The target was a DUF1801 domain-containing protein from Bacteroidota.

Target sequence: MRNDTLFSTVEAYWAAQPSQTLPRLLELRAFILEVAPQAEERINYNIPAYALVPGGKRDQQILIAGYARHVGFYPSPAVISHFAQELAGYEQGKGSVQFSIQDALPRDLILRMVRYRMERLEKEGK

Starting nanobody, numbered sequentially along the chain: QVQLVETGGGLVQPGGSLRLSCTASGFIFSRYFMTWYRQAPGKQRELVAVIFRSGDLTNYTDSVRGRFTISRDNTKNMVYLQMNSLKPEDTAVYYCNVNSSGSWGQGTQVTVSS

The predicted pose of the binder on its target:
């Protein structure tokens, strides 16, 4: 999806999301913050980013995005690879997975993916 | 402890108006966006409206856009939902919520009936 609007805050991003997508996107955000309540929320790459360590950059972030018919979850290539079998039924890329707005979000799976990402960052000394 | 108290529901004819209020306590109200949800009998709870921290930015589900207005008063820890041009399809229990807590109040019943 091409996005011509530049967002300076996550609130501006939320306000611009399609009304059919926003509930799923906010739910996805809530799952991330349930596992990582101290994550730093900001805009990166013009979409919401959750830095899992203080001042964390792209490689220490989880990103999410809203689209017309799905939400995107960007937990990292390592996370996608680790959960490959459980993600087999979803559209995915190297570091991303899409969840249709027509379906319930897989809460337990998402929580485990976020926990796994945090565990990897702890072991990497970050 | 997060507490959310919804008031202002009632019985109203189609085309009528109601104003819902939500009193929030137990958290720093101005730090969080607030939402209204509703749940009709036999249906899942659905988002109605969201208002962000300053009150300048909002979003609505399509079925209420142009008829409902969400607002907040950060000095009183209140969030409101002005509902105009009510339809029978708006009949539901309405809940306010802070999305960071997962806590729910008891809700307020809105019934739109001819």
């Amino acid at each position: 999806m091409r996005n011509d609007t530049l967002f300076s805050t996550v609130e501006a991003y939320w306000a611009a999301q399609p009304s059919q997508t926003l509930p799923r996107l906010l739910e996805l955000r809530a799952f991330i913050l349930e596992v990582a309540p101290q994550a730093e929320e900001r805009i990166n790459y013009n979409i919401p980013a959750y830095a899992l360590v203080p001042g964390g950059k792209r490689d220490q972030q989880i990103l999410i995005a809203g689209y017309a018919r799905h939400v995107g979850f960007y937990p990292s290539p390592a996370v996608i690879s680790h959960f490959a079998q459980e993600l087999a039924g979803y559209e995915q890329g190297k570091g991303s997975v899409q969840f249709s707005i027509q379906d319930a979000l897989p809460r337990d799976l998402i929580l485990r993916m976020v926990r796994y990402r945090m565990e990897r960052l702890e072991k990497e000394g970050k | 402890q997060v507490q959310l108290v919804e008031t202002g529901g009632g019985l109203v004819q189609p085309g009528g108006s109601l104003r819902l209020s939500c009193t929030a306590s137990g958290f720093i109200f101005s730090r969080y966006f607030m939402t209204w949800y509703r749940q009709a009998p036999g249906k899942q709870r659905e988002l109605v409206a969201v208002i962000f921290r300053s009150g300048d930015l909002t979003n609505y589900t399509d079925s209420v856009r142009g008829r409902f207005t969400i607002s907040r008063d950060n000095t009183k820890n209140m969030v409101y939902l002005q509902m105009n041009s009510l339809k029978p399809e708006d009949t539901a229990v309405y809940y306010c919520n802070v999305n960071s807590s997962g806590s729910w109040g008891q809700g307020t019943q809105v019934t739109v009936s001819s």

All structures and binding effects here were predicted from modelled interfaces, and none was measured.

## Positions 57, 59 and 99

The first candidate put isoleucine in place of the nanobody's Leu57, threonine in place of Asn59 and glycine in place of Asn99. In CDR2, Leu57 lay against the target's Glu11, Ala12 and Ala15, while Asn59 touched target Leu22 and hydrogen-bonded to the backbone of Trp14, Ala15 and Gln17. Asn99, in CDR3, had no steady contact.

The trio ranked lower than the start, which stayed the working design. No reliable pose emerged, and blame could not be assigned to one swap.

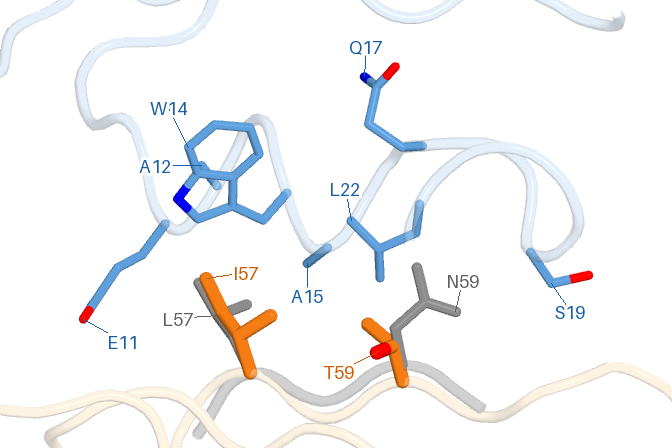
Isoleucine 57 and threonine 59 overlaid on the earlier pose near target Glu11, Trp14 and Ala15, with old side chains gray, new ones orange and target residues blue. In every panel, a dashed line is a polar contact in that particular model; only those that persist from model to model count as bonds in the text.

## Position 33

Next came tyrosine in place of Phe33, a CDR1 residue resting on target Leu26 and Arg29. This was predicted to diminish binding. The pose became uncertain, perhaps because the added hydroxyl was poorly accommodated in this setting.

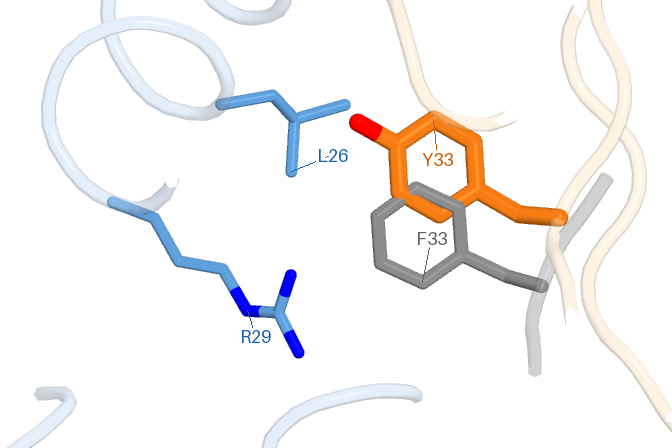
Tyrosine in place of Phe33, with target Leu26 and Arg29.

## Position 52

CDR2's Phe52 covered target Glu11, Trp14 and Ala15. Tyrosine in its place was a predicted loss. The nanobody could not be placed reliably; this ring's surroundings may have left little room for a hydroxyl.

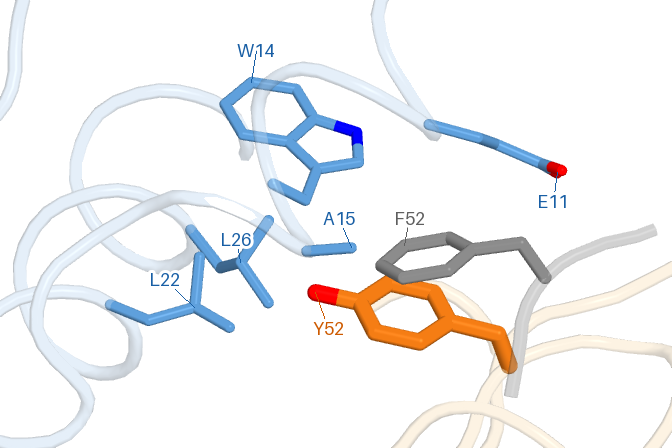
Tyrosine in place of Phe52, near target Glu11, Trp14 and Ala15.

## Position 59

Leucine in place of Asn59 exchanged the amide that bonded to the target backbone for a similarly sized hydrocarbon. It was predicted to be harmful. Docking was unclear, plausibly because leucine cannot supply those side-chain hydrogen bonds.

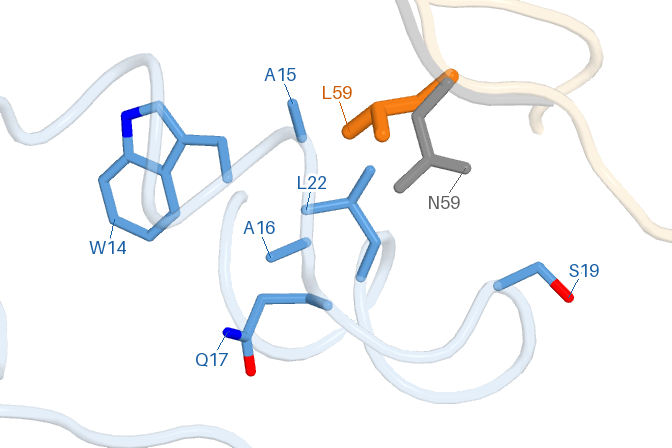
Leucine in place of Asn59, overlaid on the earlier pose near target Trp14, Ala15 and Gln17.

## Positions 52, 53 and 59

This candidate had asparagine in place of Phe52, histidine in place of Arg53 and isoleucine in place of Asn59. Besides Phe52's packing and Asn59's hydrogen bonds, this involved Arg53's salt bridge and backbone hydrogen bond to target Glu11.

It ranked lower and gave no dependable pose. Losing the ring, the charge or the amide could each have mattered.

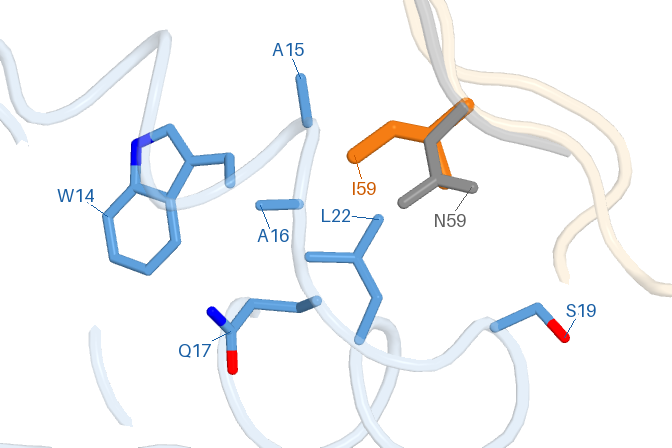
Isoleucine in place of Asn59, overlaid on the earlier pose near target Trp14, Ala15 and Gln17.

## Position 33 again

Leucine in place of Phe33 offered an aliphatic side chain where the ring had met target Leu26 and Arg29. The swap was predicted to be deleterious. With the pose unresolved, I could only infer that hydrophobicity alone was insufficient.

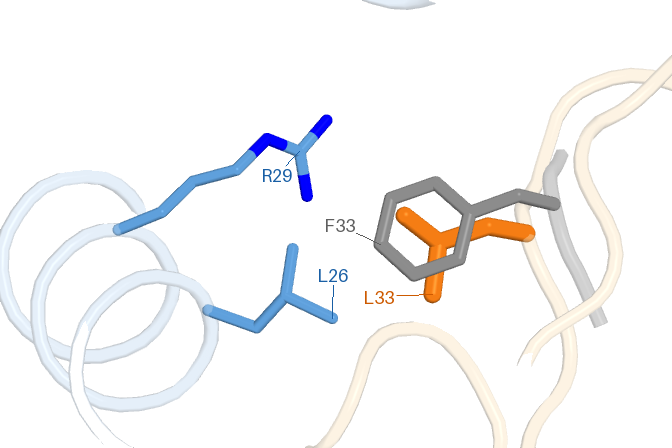
Leucine in place of Phe33, with target Leu26 and Arg29.

## Position 59 again

Tyrosine in place of Asn59 brought a large ring to the site of the hydrogen bonds with the target backbone. A predicted loss followed, without a settled pose. Tyrosine can donate a hydrogen bond, but probably reached too far to mimic asparagine.

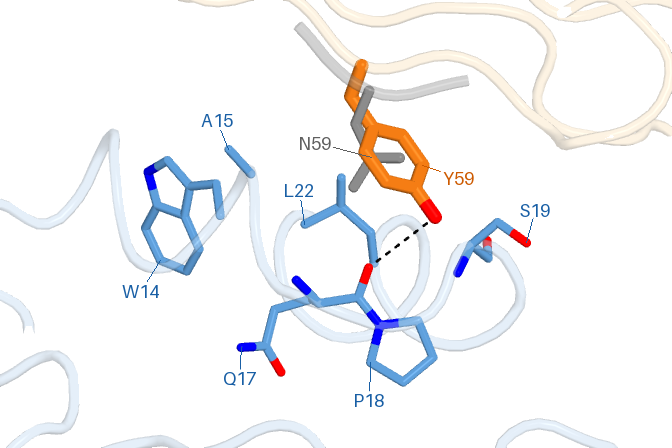
Tyrosine in place of Asn59, near target Trp14, Ala15 and Gln17.

## Position 55

Proline went in place of Gly55, a CDR2 residue with no steady target contact. The swap was predicted to boost binding and entered the working design. Proline made no steady contact either, so contacts did not explain the gain; it may have stiffened the loop in a useful shape.

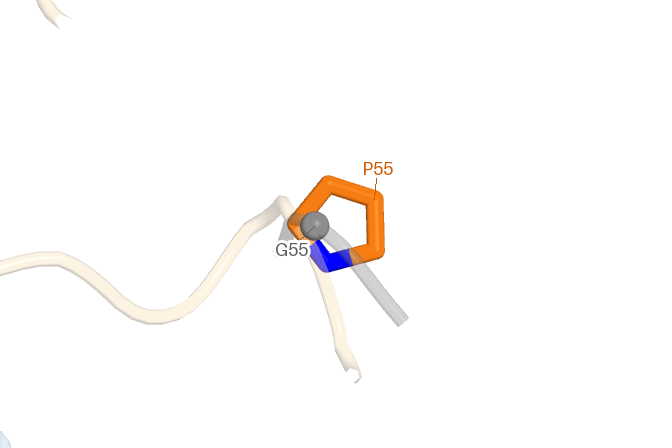
Proline in place of Gly55, with no target residue close enough to draw.

## Positions 33, 50 and 59

Here leucine went in place of Phe33, glycine in place of Val50 and aspartate in place of Asn59. Phe33 now touched only target Leu26, CDR2's Val50 grazed Leu22, and Asn59 retained its hydrogen bonds.

The predicted loss was large, and no trustworthy pose remained. Aspartate lacks asparagine's donor group and could repel backbone carbonyls, though its effect was not isolated.

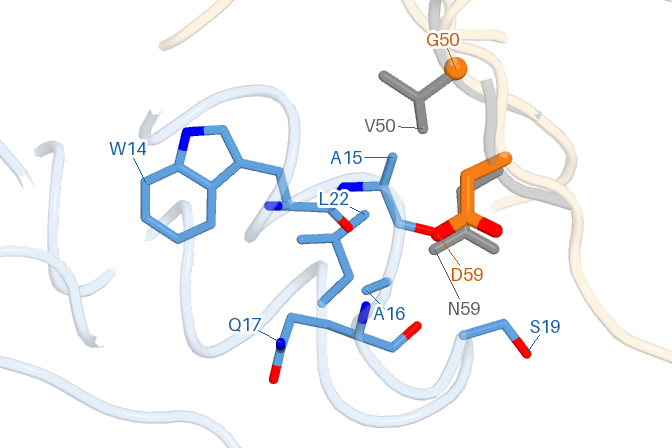
Aspartate 59 and glycine 50 overlaid on the earlier pose near target Trp14, Gln17 and Leu22.

## Positions 52, 53 and 99

Isoleucine in place of Phe52 and tyrosine in place of Arg53 altered residues gripping target Glu11, while glutamine in place of Asn99 altered one without steady contacts. The candidate ranked far lower. Its placement was unreliable, possibly because the ring over target Trp14 and the salt bridge went together.

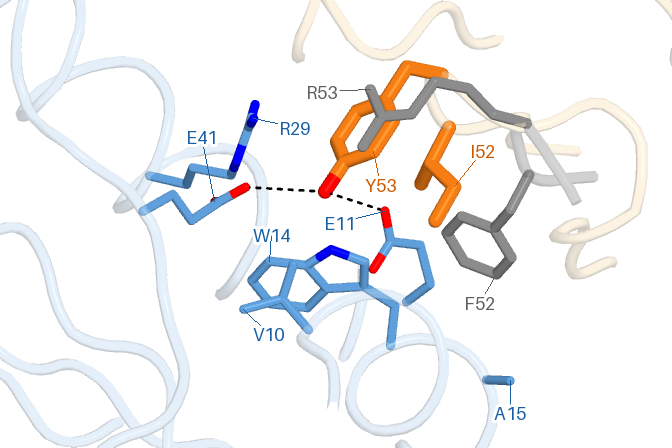
Isoleucine 52 and tyrosine 53, near target Glu11, Trp14 and Ala15.

## A charge at position 33

Arginine in place of Phe33 changed the side chain lying on target Leu26. It was predicted to diminish binding sharply. No clear pose was found; a positive charge would likely sit badly beside that leucine and target Arg29.

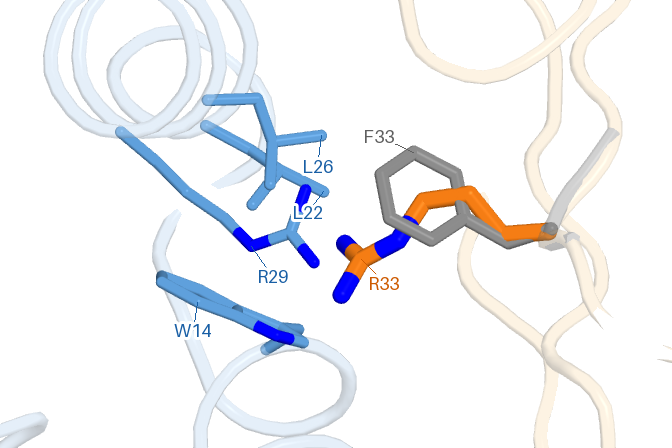
Arginine in place of Phe33, overlaid on the earlier pose near target Leu26 and Arg29.

## Positions 31, 33 and 54

This candidate combined asparagine in place of Arg31, tyrosine in place of Phe33 and aspartate in place of Ser54. CDR1's Arg31 had no steady contact, Phe33 touched target Leu26, and CDR2's Ser54 made a backbone hydrogen bond to target Glu11.

The set was predicted to be beneficial and was carried forward. The new residues made the same contacts as the old, leaving the gain unexplained. Tyr33 had ranked lower alone, so either Pro55 and the accompanying swaps changed its setting, or the other swaps outweighed its cost.

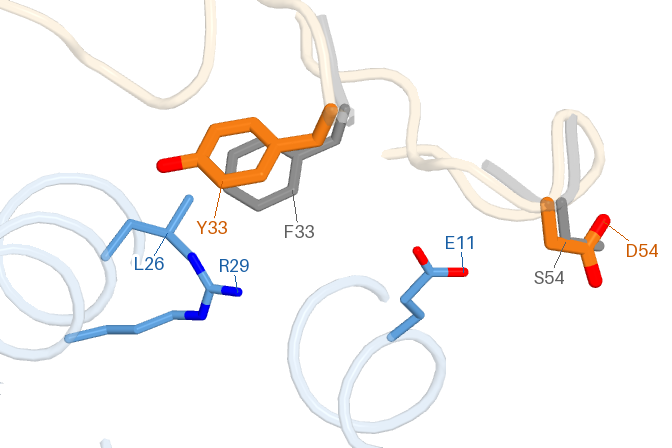
Tyrosine 33 and aspartate 54, with target Glu11, Leu26 and Arg29.

## Position 99

Valine went in place of Asn99, which by now just brushed target Arg29. The candidate ranked higher and became the working design.

Val99 settled against target Leu26. The nanobody's Tyr33 also gained contacts with target Glu11 and Trp14, including a hydrogen bond to Trp14. The small hydrophobic side chain probably both suited Leu26 and helped seat the tyrosine.

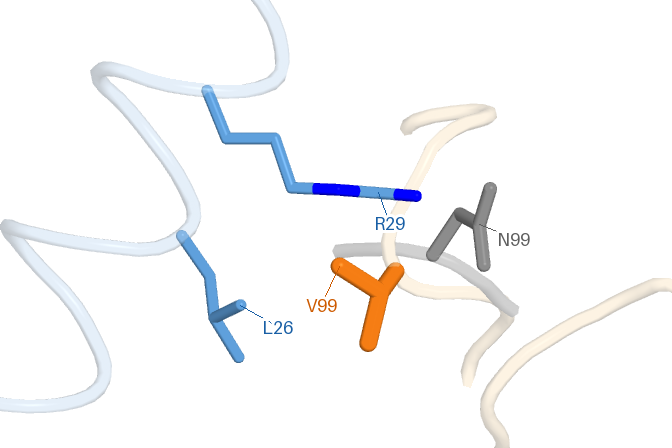
Valine in place of Asn99, with target Leu26 and Arg29.

## Positions 33, 54 and 100

Next were arginine in place of Tyr33, isoleucine in place of Asp54 and phenylalanine in place of Ser100. Tyr33 spanned target Glu11, Trp14, Leu26 and Arg29, Asp54 made the backbone hydrogen bond to Glu11, and CDR3's Ser100 had no steady partner.

Together they were predicted to be very harmful, and the pose lost definition. I suspected Arg33, given its earlier showing alone.

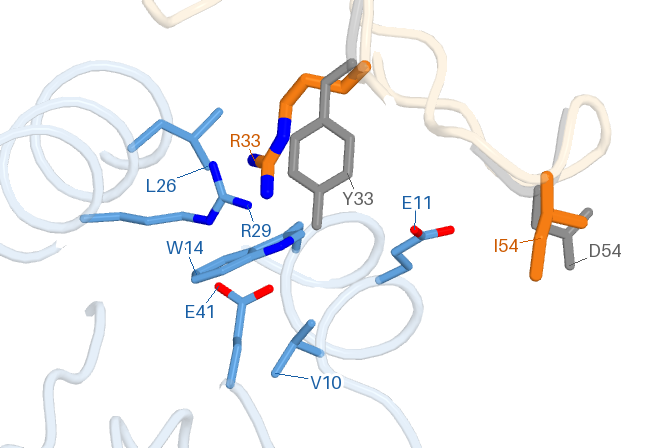
Arginine 33 and isoleucine 54 overlaid on the earlier pose near target Glu11, Trp14 and Arg29.

## Position 100

Glycine in place of Ser100 removed a side chain with no steady target contact. This was predicted to be neutral, and the working design kept serine. Glycine also stayed clear of the target, suggesting the hydroxyl contributed little.

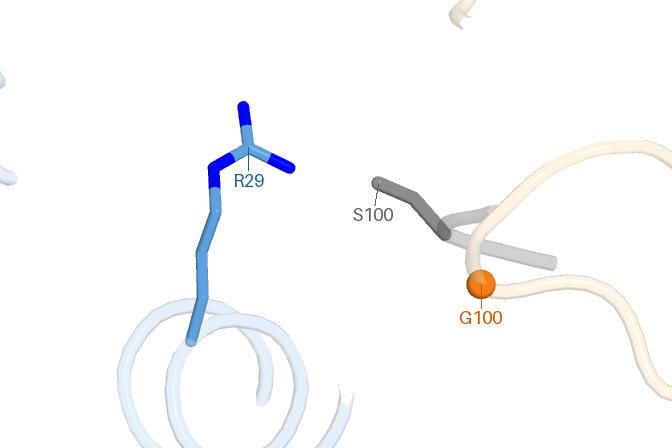
Glycine in place of Ser100, with target Arg29.

## Positions 52, 53 and 100

Leucine went in place of Phe52, lysine in place of Arg53 and methionine in place of the unengaged Ser100. Phe52 still covered target Glu11, Trp14 and Ala15, and Arg53 still paired with Glu11.

The result was a large predicted loss. Leu52 kept target Glu11 and Trp14 but missed Ala15, and Lys53 touched Glu11 without the salt bridge or backbone hydrogen bond. Met100 reached target Leu26 and Ala30, apparently too little to compensate.

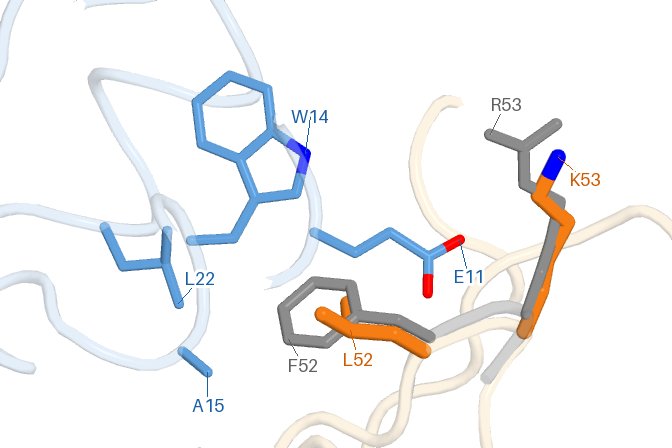
Leucine 52 and lysine 53, with target Glu11, Trp14 and Ala15.

## Position 57

Lysine went in place of Leu57, which lay along target Glu11, Ala12 and Ala15. The candidate ranked much lower, with no convincing pose. Despite the nearby glutamate, this alanine-lined surface probably preferred leucine's branched hydrocarbon to a flexible, charged chain.

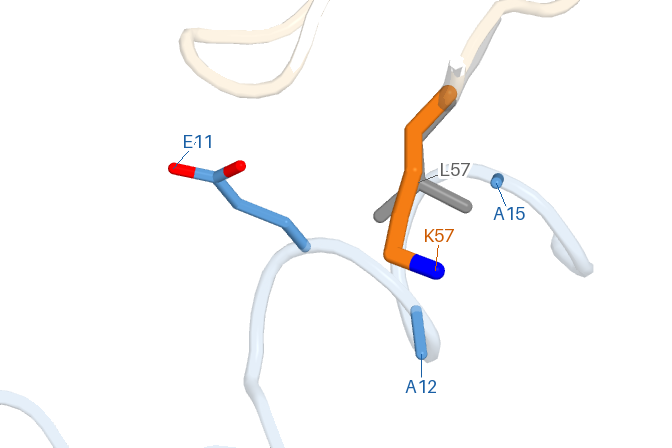
Lysine in place of Leu57, overlaid on the earlier pose with target Glu11, Ala12 and Ala15.

## Positions 28, 99 and 100

This candidate had threonine in place of CDR1's Ile28, glycine in place of Val99 and leucine in place of Ser100. Of the old residues, only Val99 steadily touched the target, at Leu26.

The combination was predicted to be deleterious. Leu100 met target Leu26 and Glu27, but Thr28 and Gly99 had no steady contacts, and Tyr33 lost its hold on target Glu11 and Trp14. That fitted the idea that Val99 supported the tyrosine.

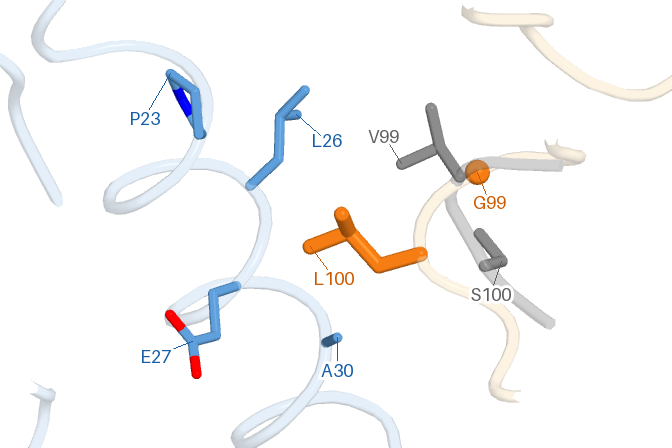
Leucine 100 and glycine 99 near target Leu26 and Glu27, with the old binder overlaid on the new pose.

## What the predictions favored

The best design carried Asn31, Tyr33, Asp54, Pro55 and Val99. It ranked far higher than the start, with a confidently modelled interface.

Final sequence: QVQLVETGGGLVQPGGSLRLSCTASGFIFSNYYMTWYRQAPGKQRELVAVIFRDPDLTNYTDSVRGRFTISRDNTKNMVYLQMNSLKPEDTAVYYCNVVSSGSWGQGTQVTVSS

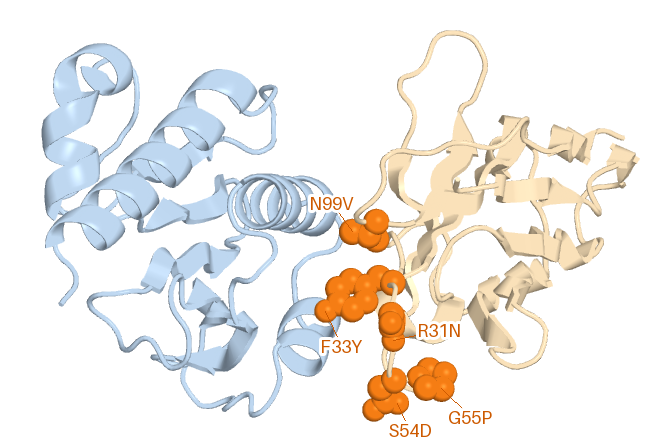
The final complex, with target pale blue, nanobody pale orange and side chains differing from the start as orange spheres.

On this largely helical site, the predictions favored a CDR2 with phenylalanine at 52 over target Trp14, arginine at 53 paired with target Glu11, leucine at 57 against the target's alanines, and asparagine at 59 bonding to its backbone. Proline at 55 helped without steady contact. Around target Leu26 they favored an aromatic ring at nanobody position 33, with tyrosine reaching Trp14 when valine occupied 99. Framework Leu47 touched target Pro23 but was never varied.

The predictions argued against positive charge at nanobody positions 33 or 57, leucine at 33, tyrosine at 52 and any tested replacement of Asn59. They also disfavored giving up established contacts in exchange for bulk at position 100.